Designing a minibinder against a DPANN Endonuclease V

The binder covers a mixed surface on Endonuclease V from the DPANN group: helices bearing hydrophobic and charged side chains, the nearby N-terminus, and loops rich in lysine, arginine and tyrosine.

Target sequence: MVRVNLVNPKKLADQHLIAEYDEILMLVAYIKRYPEVDGIPEEYCLGEGHMRFFKNKLDYLKKRHELIKKEMKKRNFQVNKTVDLQGFNEKNKGNWIAKKEDLNLIKKRIITKLRLKPTYYRHYGEYKPVTFFIKLLRD

Starting 89-residue binder: QKLTAADLKKLLEFLEDYIEDYEEEYDIDYPVSDDDFDEDDEDIDAIIDALRANADEDEDPERVEYLLMQIKRKLKIAKAVAKIIAARQ

The predicted pose of the binder on its target:
């Protein structure tokens, strides 16, 4: 399931950074195909409703995607796609400010994922232990 | 029995774990480019069509389609990883 990770992209492992780049593009395509905004959850959540929560937050997703792309370029990853909001309904456009509780929720999930594969994750192409990423997230 | 959203999510998680295991084993960092994902793939499309045809009609169609989009992307990544491994033979 797609997760918009909210945290500063500099704090993400390479694989989480790249995965979010891809998943924001898919989420924007989903909103274009299913633009109806009825029943949007009021709160950021990680389970059912996560994708629907963003259906009226395309301005946030565009901004988030640009931050992700900037960090990917700094790490020397190939980045060719841009979120283009032309042709979307105004009801799907909007911004949002994450609460501290939202950040705490996603950080816990990220740490859980790191611990499930402790030898997989890299930072600028190089293996780092889970403790390295946990320290980044806590900053 | 028809595929639930939970069944599709389990398939997505299996594909993710499968890909990550091979990426780790073969020291692959970023196997695909954006252009690789734009390529049509008849075998992958056939798999996605079969999954869609077997999806439980009581499931939210928007949720099913989003899961299928993610599965399609993971299948393309798996193919790219396999190509890298084969090229190293």
């Amino acid at each position: 399931m797609v997760r918009v990770n909210l945290v500063n992209p500099k704090k993400l492992a390479d694989q989480h950074l790249i995965a979010e780049y891809d998943e924001i593009l898919m989420l924007v395509a989903y909103i274009k195909r299913y633009p109806e905004v009825d029943g949007i959850p009021e709160e950021y959540c990680l389970g059912e409703g996560h994708m629907r929560f963003f259906k009226n937050k395309l301005d946030y997703l565009k901004k988030r995607h640009e931050l992700i792309k900037k960090e990917m370029k700094k790490r020397n990853f190939q980045v060719n796609k841009t979120v283009d909001l032309q042709g979307f309904n105004e009801k799907n456009k909007g911004n949002w400010i994450a609460k501290k509780e939202d950040l705490n929720l996603i950080k816990k999930r990220i740490i859980t994922k790191l611990r499930l594969k402790p030898t997989y994750y890299r930072h600028y192409g190089e293996y780092k232990p889970v403790t390295f990423f946990i320290k980044l997230l806590r900053d | 029995q028809k595929l639930t959203a939970a069944d599709l999510k389990k398939l997505l998680e299996f594909l993710e774990d499968y890909i990550e295991d091979y990426e780790e084993e073969y020291d692959i960092d970023y196997p695909v480019s954006d252009d690789d994902f734009d390529e049509d793939d008849e075998d992958i499309d056939a798999i996605i069509d079969a999954l869609r045809a077997n999806a439980d009609e009581d499931e939210d169609p928007e949720r099913v389609e989003y899961l299928l989009m993610q599965i399609k992307r993971k299948l393309k990544i798996a193919k790219a990883v396999a190509k890298i491994i084969a090229a190293r033979q």

Nothing here is measured in a lab: structures are modelled, and each effect is judged from the computed interface. Mutations are always in the binder, and each variant is compared with the parent, the best design so far.

1. What follows from Glu20Asn + Ser33Asp, where Glu20 rests against target Lys117 and Tyr120, and Ser33 grazes target Gln78? The pair is predicted to be strongly deleterious. No reliable pose emerges, so the contacts cannot explain why. Asparagine may be too short for position 20.

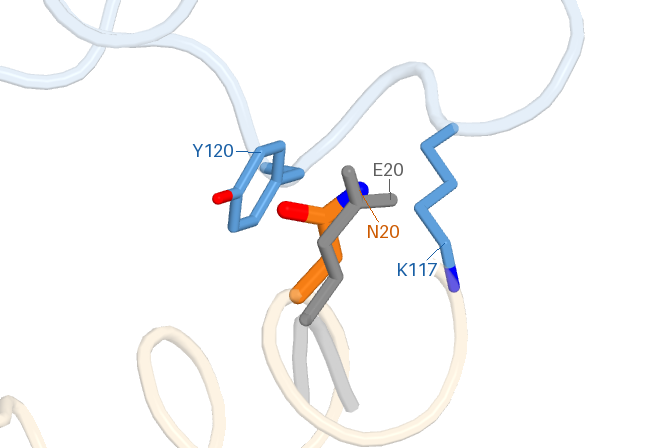
Glu20Asn laid onto the parent's pose near target Lys117 and Tyr120, with the old side chain gray, the new one orange and target residues blue. The close-ups each come from a single predicted structure, whose polar contacts are dashed; the discussion ignores those that don't recur across predictions.

2. How does Glu62Ile + Leu67Ala + Gln70Leu fare? Glu62 meets target Tyr30, Tyr34 and Lys55, Leu67 brushes target Met1, and Gln70 touches target Met1 and Met26. Binding is predicted to weaken greatly. The model cannot place this binder confidently, though losing Glu62's hydrogen bond and salt bridge could contribute.

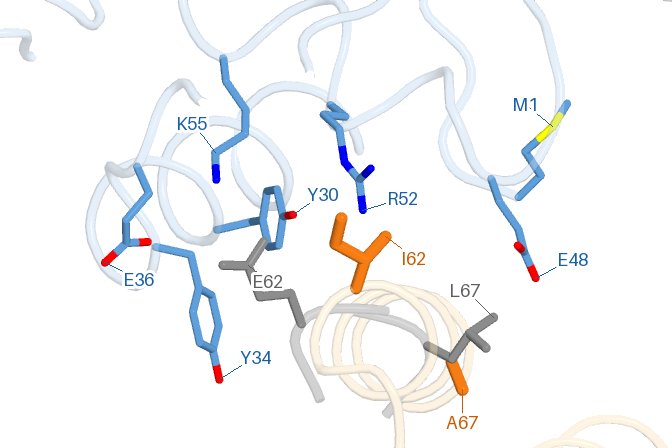
Glu62Ile and Leu67Ala with target Met1, Tyr30, Tyr34 and Lys55.

3. Binder Glu23 hydrogen-bonds to target Tyr120, binder Tyr30 lies against target Ile18 and Phe77, and binder Met69 covers target Met26. What does Glu23Ile + Tyr30Val + Met69Asp do? It is computed to be highly unfavorable. The pose is again uncertain, but a carboxylate beside the target's methionine is a plausible liability.

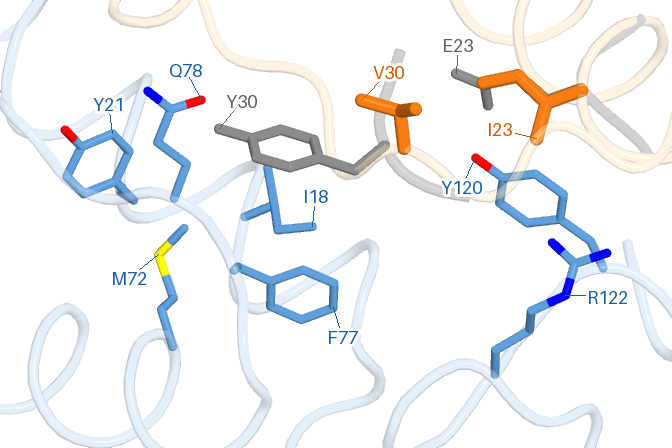
Tyr30Val and Glu23Ile laid onto the parent's pose near target Ile18, Phe77 and Tyr120.

4. What about Glu62Met + Gln70Trp, replacing the salt bridge partner of target Lys55 and the glutamine beside target Met1 and Met26? This is expected to be a weaker binder. Trp70 keeps those neighbors and adds target Glu23, while Met62 still touches target Tyr34 but cannot pair with the lysine. The extra bulk may not repay the lost charge pair.

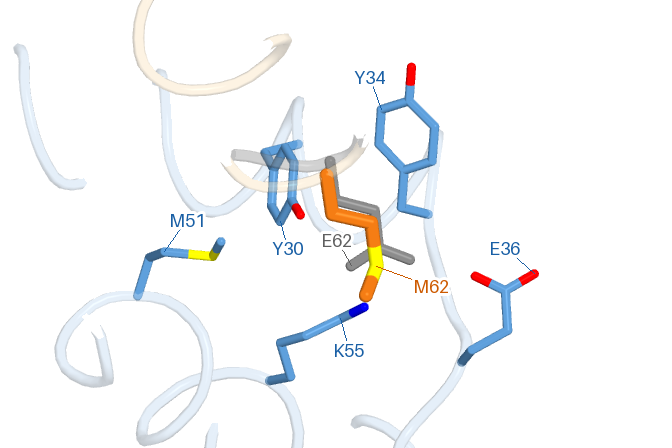
Glu62Met with target Tyr30, Tyr34 and Lys55.

5. Asp29 touches target Arg122 and sits near the like-charged target Asp14, while Tyr66 nestles among target Met26, Leu27, Tyr30 and Met51. What comes of Asp29Arg + Tyr66Phe? The pair is predicted to be beneficial and becomes the parent. Arg29 reaches target Phe77 and Gly125, and Phe66 adds target Val2. Relieving repulsion and removing a hydroxyl from a greasy pocket could each contribute.

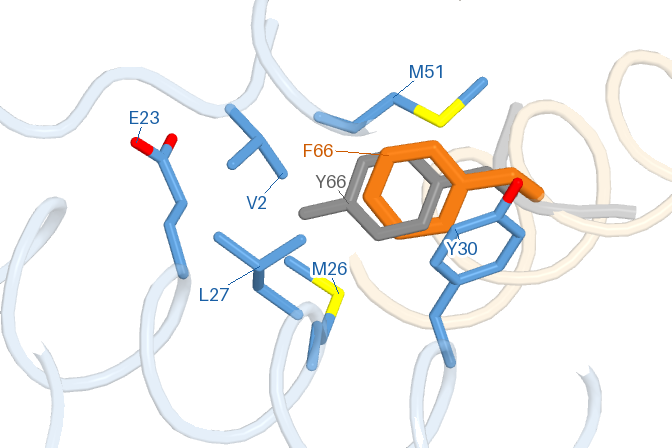
Tyr66Phe among target Val2, Met26, Leu27, Tyr30 and Met51.

6. Lys9 leans on target Met1, whereas Asp36 and Asp40 make no lasting target contact. How does Lys9Arg + Asp36Val + Asp40Glu compare? It is predicted to be harmful. Arg9 still touches that methionine and the other new residues stay clear. Binder Tyr30 loses hold of target Gln78, but the contacts offer no clear cause.

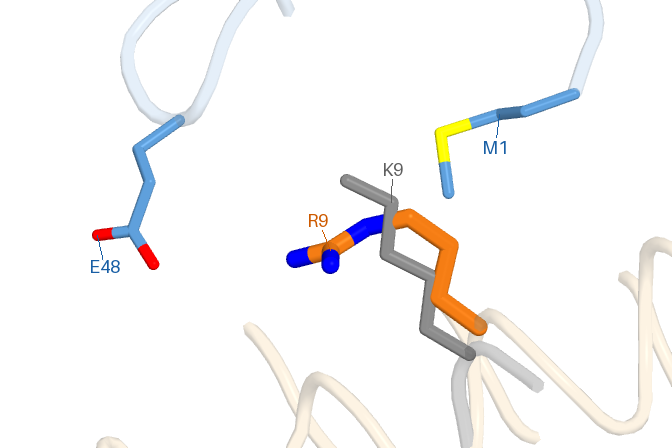
Lys9Arg with target Met1 and Glu48.

7. What happens with Lys9Arg + Arg63Tyr + Glu65Asp? Lys9 touches target Met1, Arg63 pairs with target Glu48, and Glu65 pairs with target Arg33 beside target Tyr34. The combination is predicted to strengthen binding and is carried forward as the parent. Arg9 keeps its contact, Tyr63 lies against target Glu48 and Met51, and Asp65 retains its salt bridge while hydrogen-bonding to target Tyr34. Aromatic packing may outweigh the charge pair lost at 63, though no mutation is isolated.

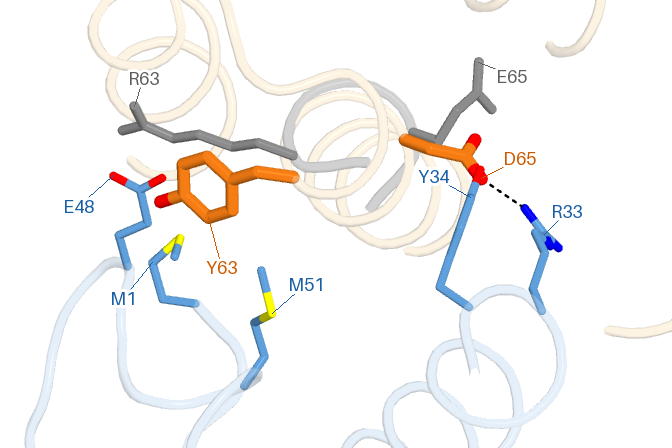
Arg63Tyr and Glu65Asp with target Arg33, Tyr34, Glu48 and Met51.

8. Binder Tyr30 covers target Ile18 and Phe77, Asp38 pairs with target Lys81, and Gln70 hydrogen-bonds to the backbone of target Val2. How does Tyr30Pro + Asp38Pro + Gln70Arg turn out? It is computed to be unfavorable. Pro30 trades target Phe77 for Gln15, and Pro38 loses the salt bridge. Arg70 pairs with target Glu23 but approaches target Arg3. Repulsion there, or a proline in the binder's second helix, may be costly.

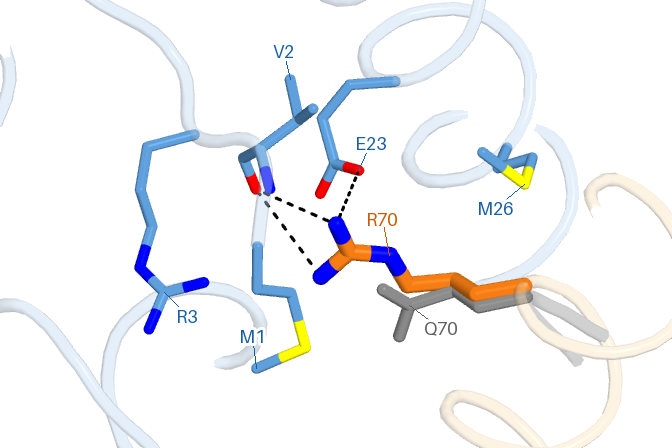
Gln70Arg with target Met1, Val2, Arg3, Glu23 and Met26.

9. What is the effect of Glu20Phe + Glu23Gln, when both glutamates meet target Tyr120 and Glu20 also touches target Lys117? The variant is expected to be a much weaker binder. Phe20 keeps only the tyrosine, and Gln23 loses the hydrogen bond. This basic loop may suit flexible acids better than a rigid ring and a neutral amide.

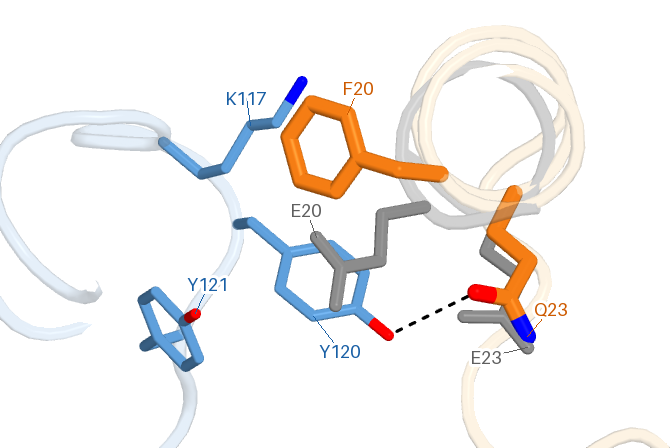
Glu20Phe and Glu23Gln with target Lys117, Tyr120 and Tyr121.

10. Glu24 hydrogen-bonds to target Thr119 and touches target Tyr120, while Arg29, close to target Arg122, bonds to the backbone of target Gly125. What does Glu24Ile + Arg29Asp bring? It is predicted to be deleterious. Ile24 retains only the tyrosine, and Asp29 exchanges the backbone bond for a salt bridge with target Arg122. That pairing apparently cannot offset the missing hydrogen bonds.

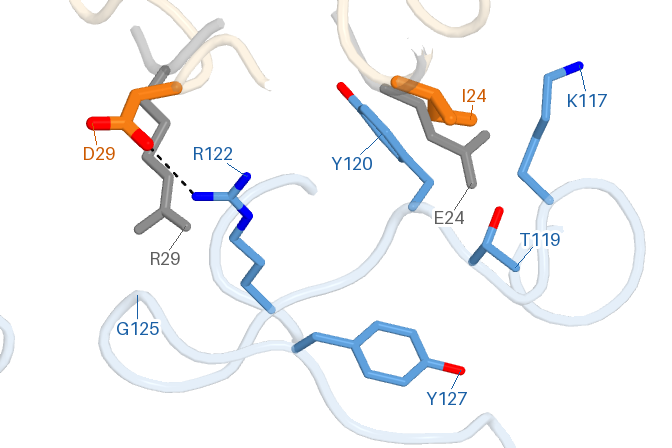
Glu24Ile and Arg29Asp with target Thr119, Tyr120, Arg122 and Gly125.

11. How does the binder's loop respond to Arg29Pro + Tyr30Arg, which replaces the residues touching target Arg122 and Gly125, and target Ile18 and Phe77? The pair is predicted to be neutral, and the parent stays. Pro29 makes no stable contact, but Arg30 keeps target Ile18 and hydrogen-bonds to target Tyr120. Binder Val32 also finds target Tyr21 and Met72, so the gains may balance the losses.

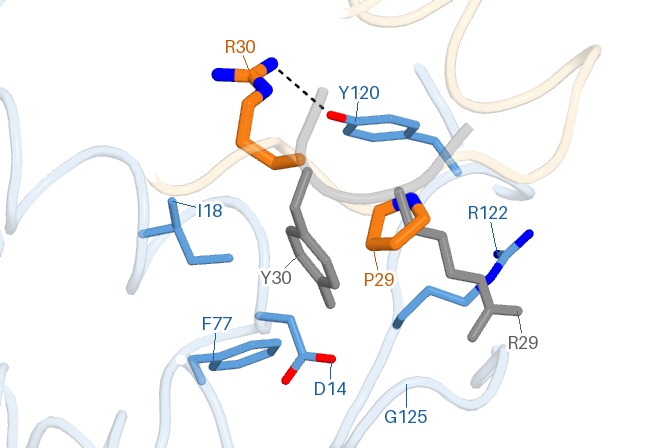
Tyr30Arg and Arg29Pro with target Ile18, Phe77, Tyr120, Arg122 and Gly125.

12. Glu20 lies along target Lys117 and Tyr120, and Asp34 hydrogen-bonds to target Tyr21, Asn80 and Lys81. Where does Glu20Met + Asp34Leu land? It is predicted to be harmless, though no improvement. Met20 preserves the glutamate's packing, suggesting that shape matters more than charge here. Leu34 disengages, but binder Asp35 takes up target Asn80 and Lys81, perhaps compensating.

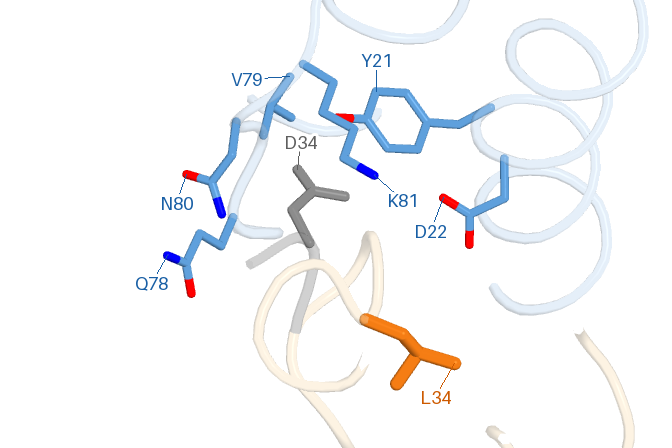
Asp34Leu with target Tyr21, Asn80 and Lys81.

13. What results from Asp65Glu + Lys74Arg + Ala82Leu, of which only Asp65 has steady target partners, Arg33 and Tyr34? Predicted binding is essentially unchanged, so the parent is kept. Glu65 holds the salt bridge without the hydrogen bond, Arg74 pairs with target Glu23, and Leu82 stays clear. Either acid seems adequate at 65.

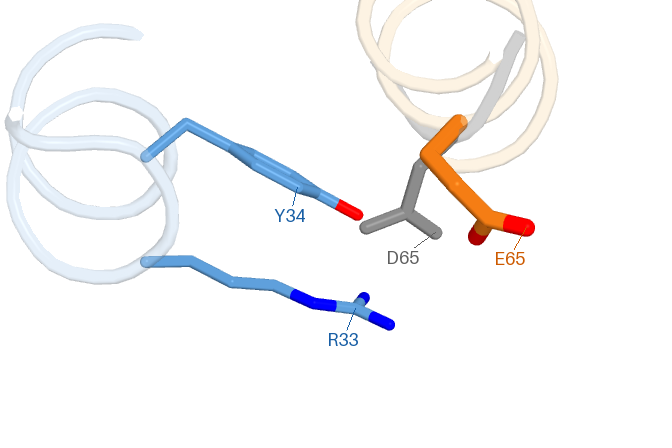
Asp65Glu with target Arg33 and Tyr34.

14. Ile28 has no regular target partner, Phe66 sits among target Val2, Leu27, Tyr30 and Met51, and Arg73 touches target Met26 while pairing with target Asp22. How does Ile28Thr + Phe66Tyr + Arg73Pro do? It is predicted to weaken binding. Thr28 remains free, Tyr66 loses target Leu27, and Pro73 merely brushes the methionine. The lost salt bridge, helix strain from proline and the restored hydroxyl are all possible causes.

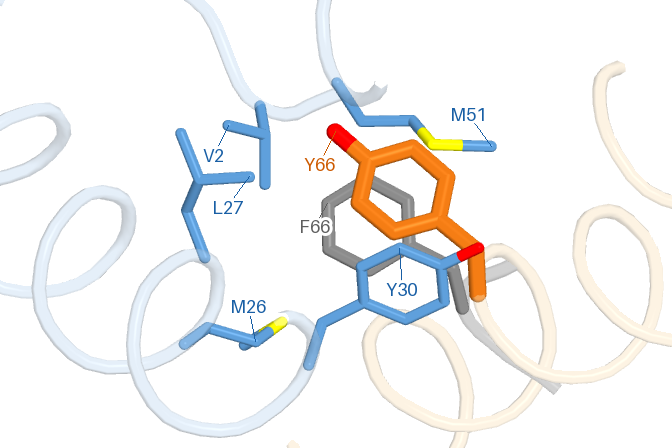
Phe66Tyr among target Val2, Met26, Leu27, Tyr30 and Met51.

15. What follows Glu20Asp + Arg29Asp + Gln70Arg? The old residues touch target Lys117 and Tyr120, target Arg122 and Gly125, and target Met1, Val2 and Met26, respectively. The set is computed to be strongly unfavorable. The new residues form salt bridges with target Lys117, Arg122 and Glu23, yet the backbone hydrogen bonds from 29 and 70 vanish, as does binder Asp21's pairing with target Lys117. New charge pairs seem a poor substitute for the original fit.

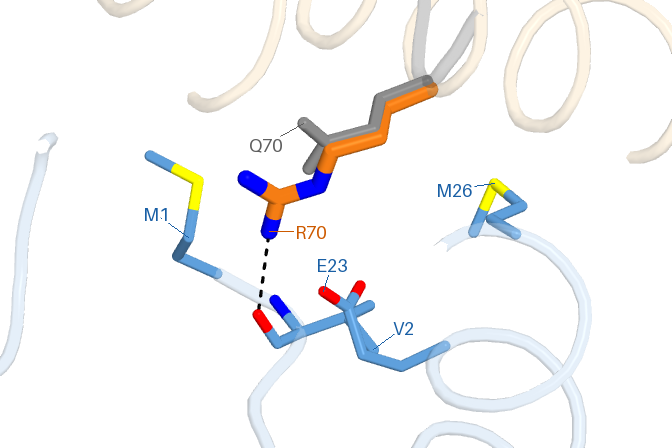
Gln70Arg with target Met1, Val2, Glu23 and Met26.

16. With Glu20 against target Lys117 and Tyr120, and Ile28 lacking a steady partner, what does Glu20Ala + Ile28Asp do? It is predicted to be very harmful. Ala20 still touches both residues and Asp28 touches none, while binder Arg29 loses its bond to target Gly125. These shifts hardly explain so large an effect, though alanine may underfill the site or aspartate may unsettle the loop.

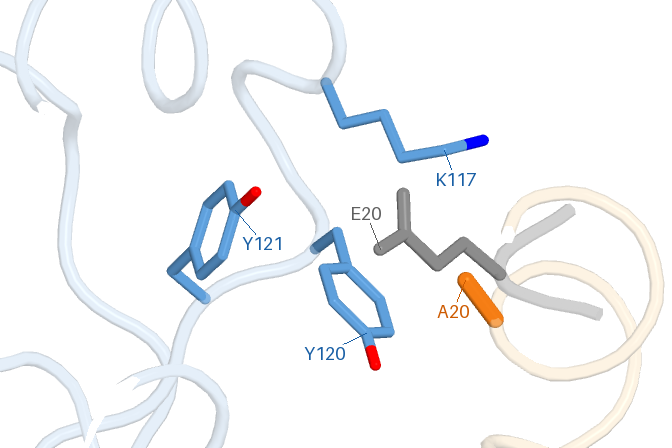
Glu20Ala with target Lys117, Tyr120 and Tyr121.

17. Asp21 pairs with target Lys117, Glu23 hydrogen-bonds to target Tyr120, and Asp38 pairs with target Lys81. What is expected of Asp21Trp + Glu23Val + Asp38Glu? It is expected to be a weaker binder. Glu38 keeps its salt bridge, but Trp21 finds no partner and Val23 only leans on the tyrosine. The lost polar interactions are the likelier cause.

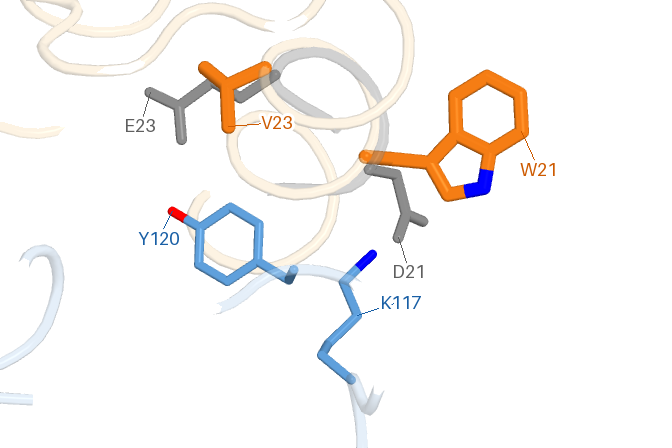
Glu23Val and Asp21Trp with target Lys117 and Tyr120.

18. Tyr63 covers target Glu48 and Met51, and Phe66 contacts target Val2, Leu27, Tyr30 and Met51. How does Tyr63Val + Phe66Val compare? The pair is predicted to be deleterious. Val63 loses touch with the target, and Val66 reaches only target Tyr30 and Met51. Valine is hydrophobic, but probably too small to fill the space the rings occupy.

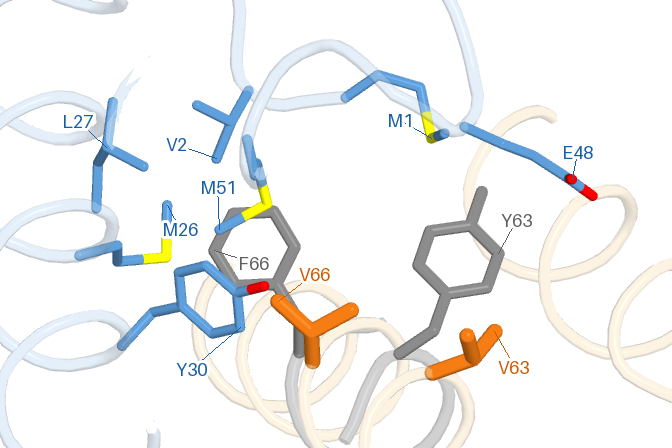
Phe66Val and Tyr63Val with target Val2, Leu27, Tyr30, Glu48 and Met51.

The best design overall is variant 7, carrying Lys9Arg + Asp29Arg + Arg63Tyr + Glu65Asp + Tyr66Phe. It is predicted to be a much stronger binder than the starting design, with a confidently modelled interface.

Final sequence: QKLTAADLRKLLEFLEDYIEDYEEEYDIRYPVSDDDFDEDDEDIDAIIDALRANADEDEDPEYVDFLLMQIKRKLKIAKAVAKIIAARQ

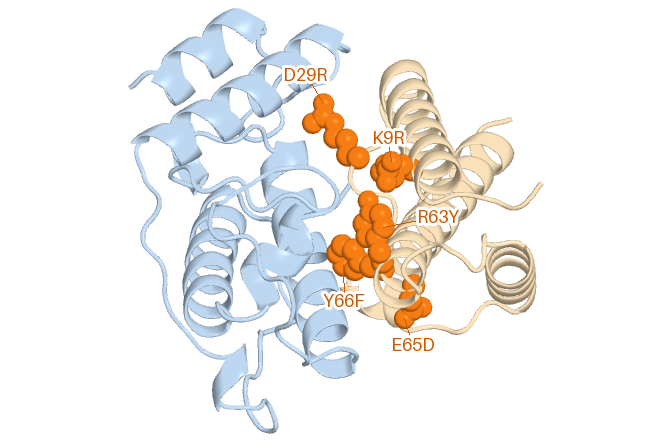
The whole final complex, with the target pale blue, the binder pale orange and side chains that differ from the start as orange spheres.

Because the mutations come in groups, preferences at single positions are inferences. On the binder's fourth helix, the predictions favor aromatic rings at 63 and 66, with Phe66 in the hydrophobic patch formed by target Val2, Leu27, Tyr30 and Met51. Met69 and Gln70 cover target Met26, and the glutamine also bonds to the target's backbone. Around this patch they favor complementary charges: Glu62 for target Lys55, either acid at 65 for target Arg33, and Arg73 for target Asp22.

On the binder's first helix, they favor a long, flexible side chain at 20, glutamate or methionine, and acids at 21, 23 and 24 facing target Lys117, Tyr120 and Thr119. Binder positions 29, 30 and 34 appear more adaptable, although arginine is favored over aspartate at 29, and a large residue at 30.

The predictions argue against short or rigid residues at 20, small ones at 63 and 66, prolines within helices, and replacing established hydrogen bonds with hydrophobic bulk or new salt bridges.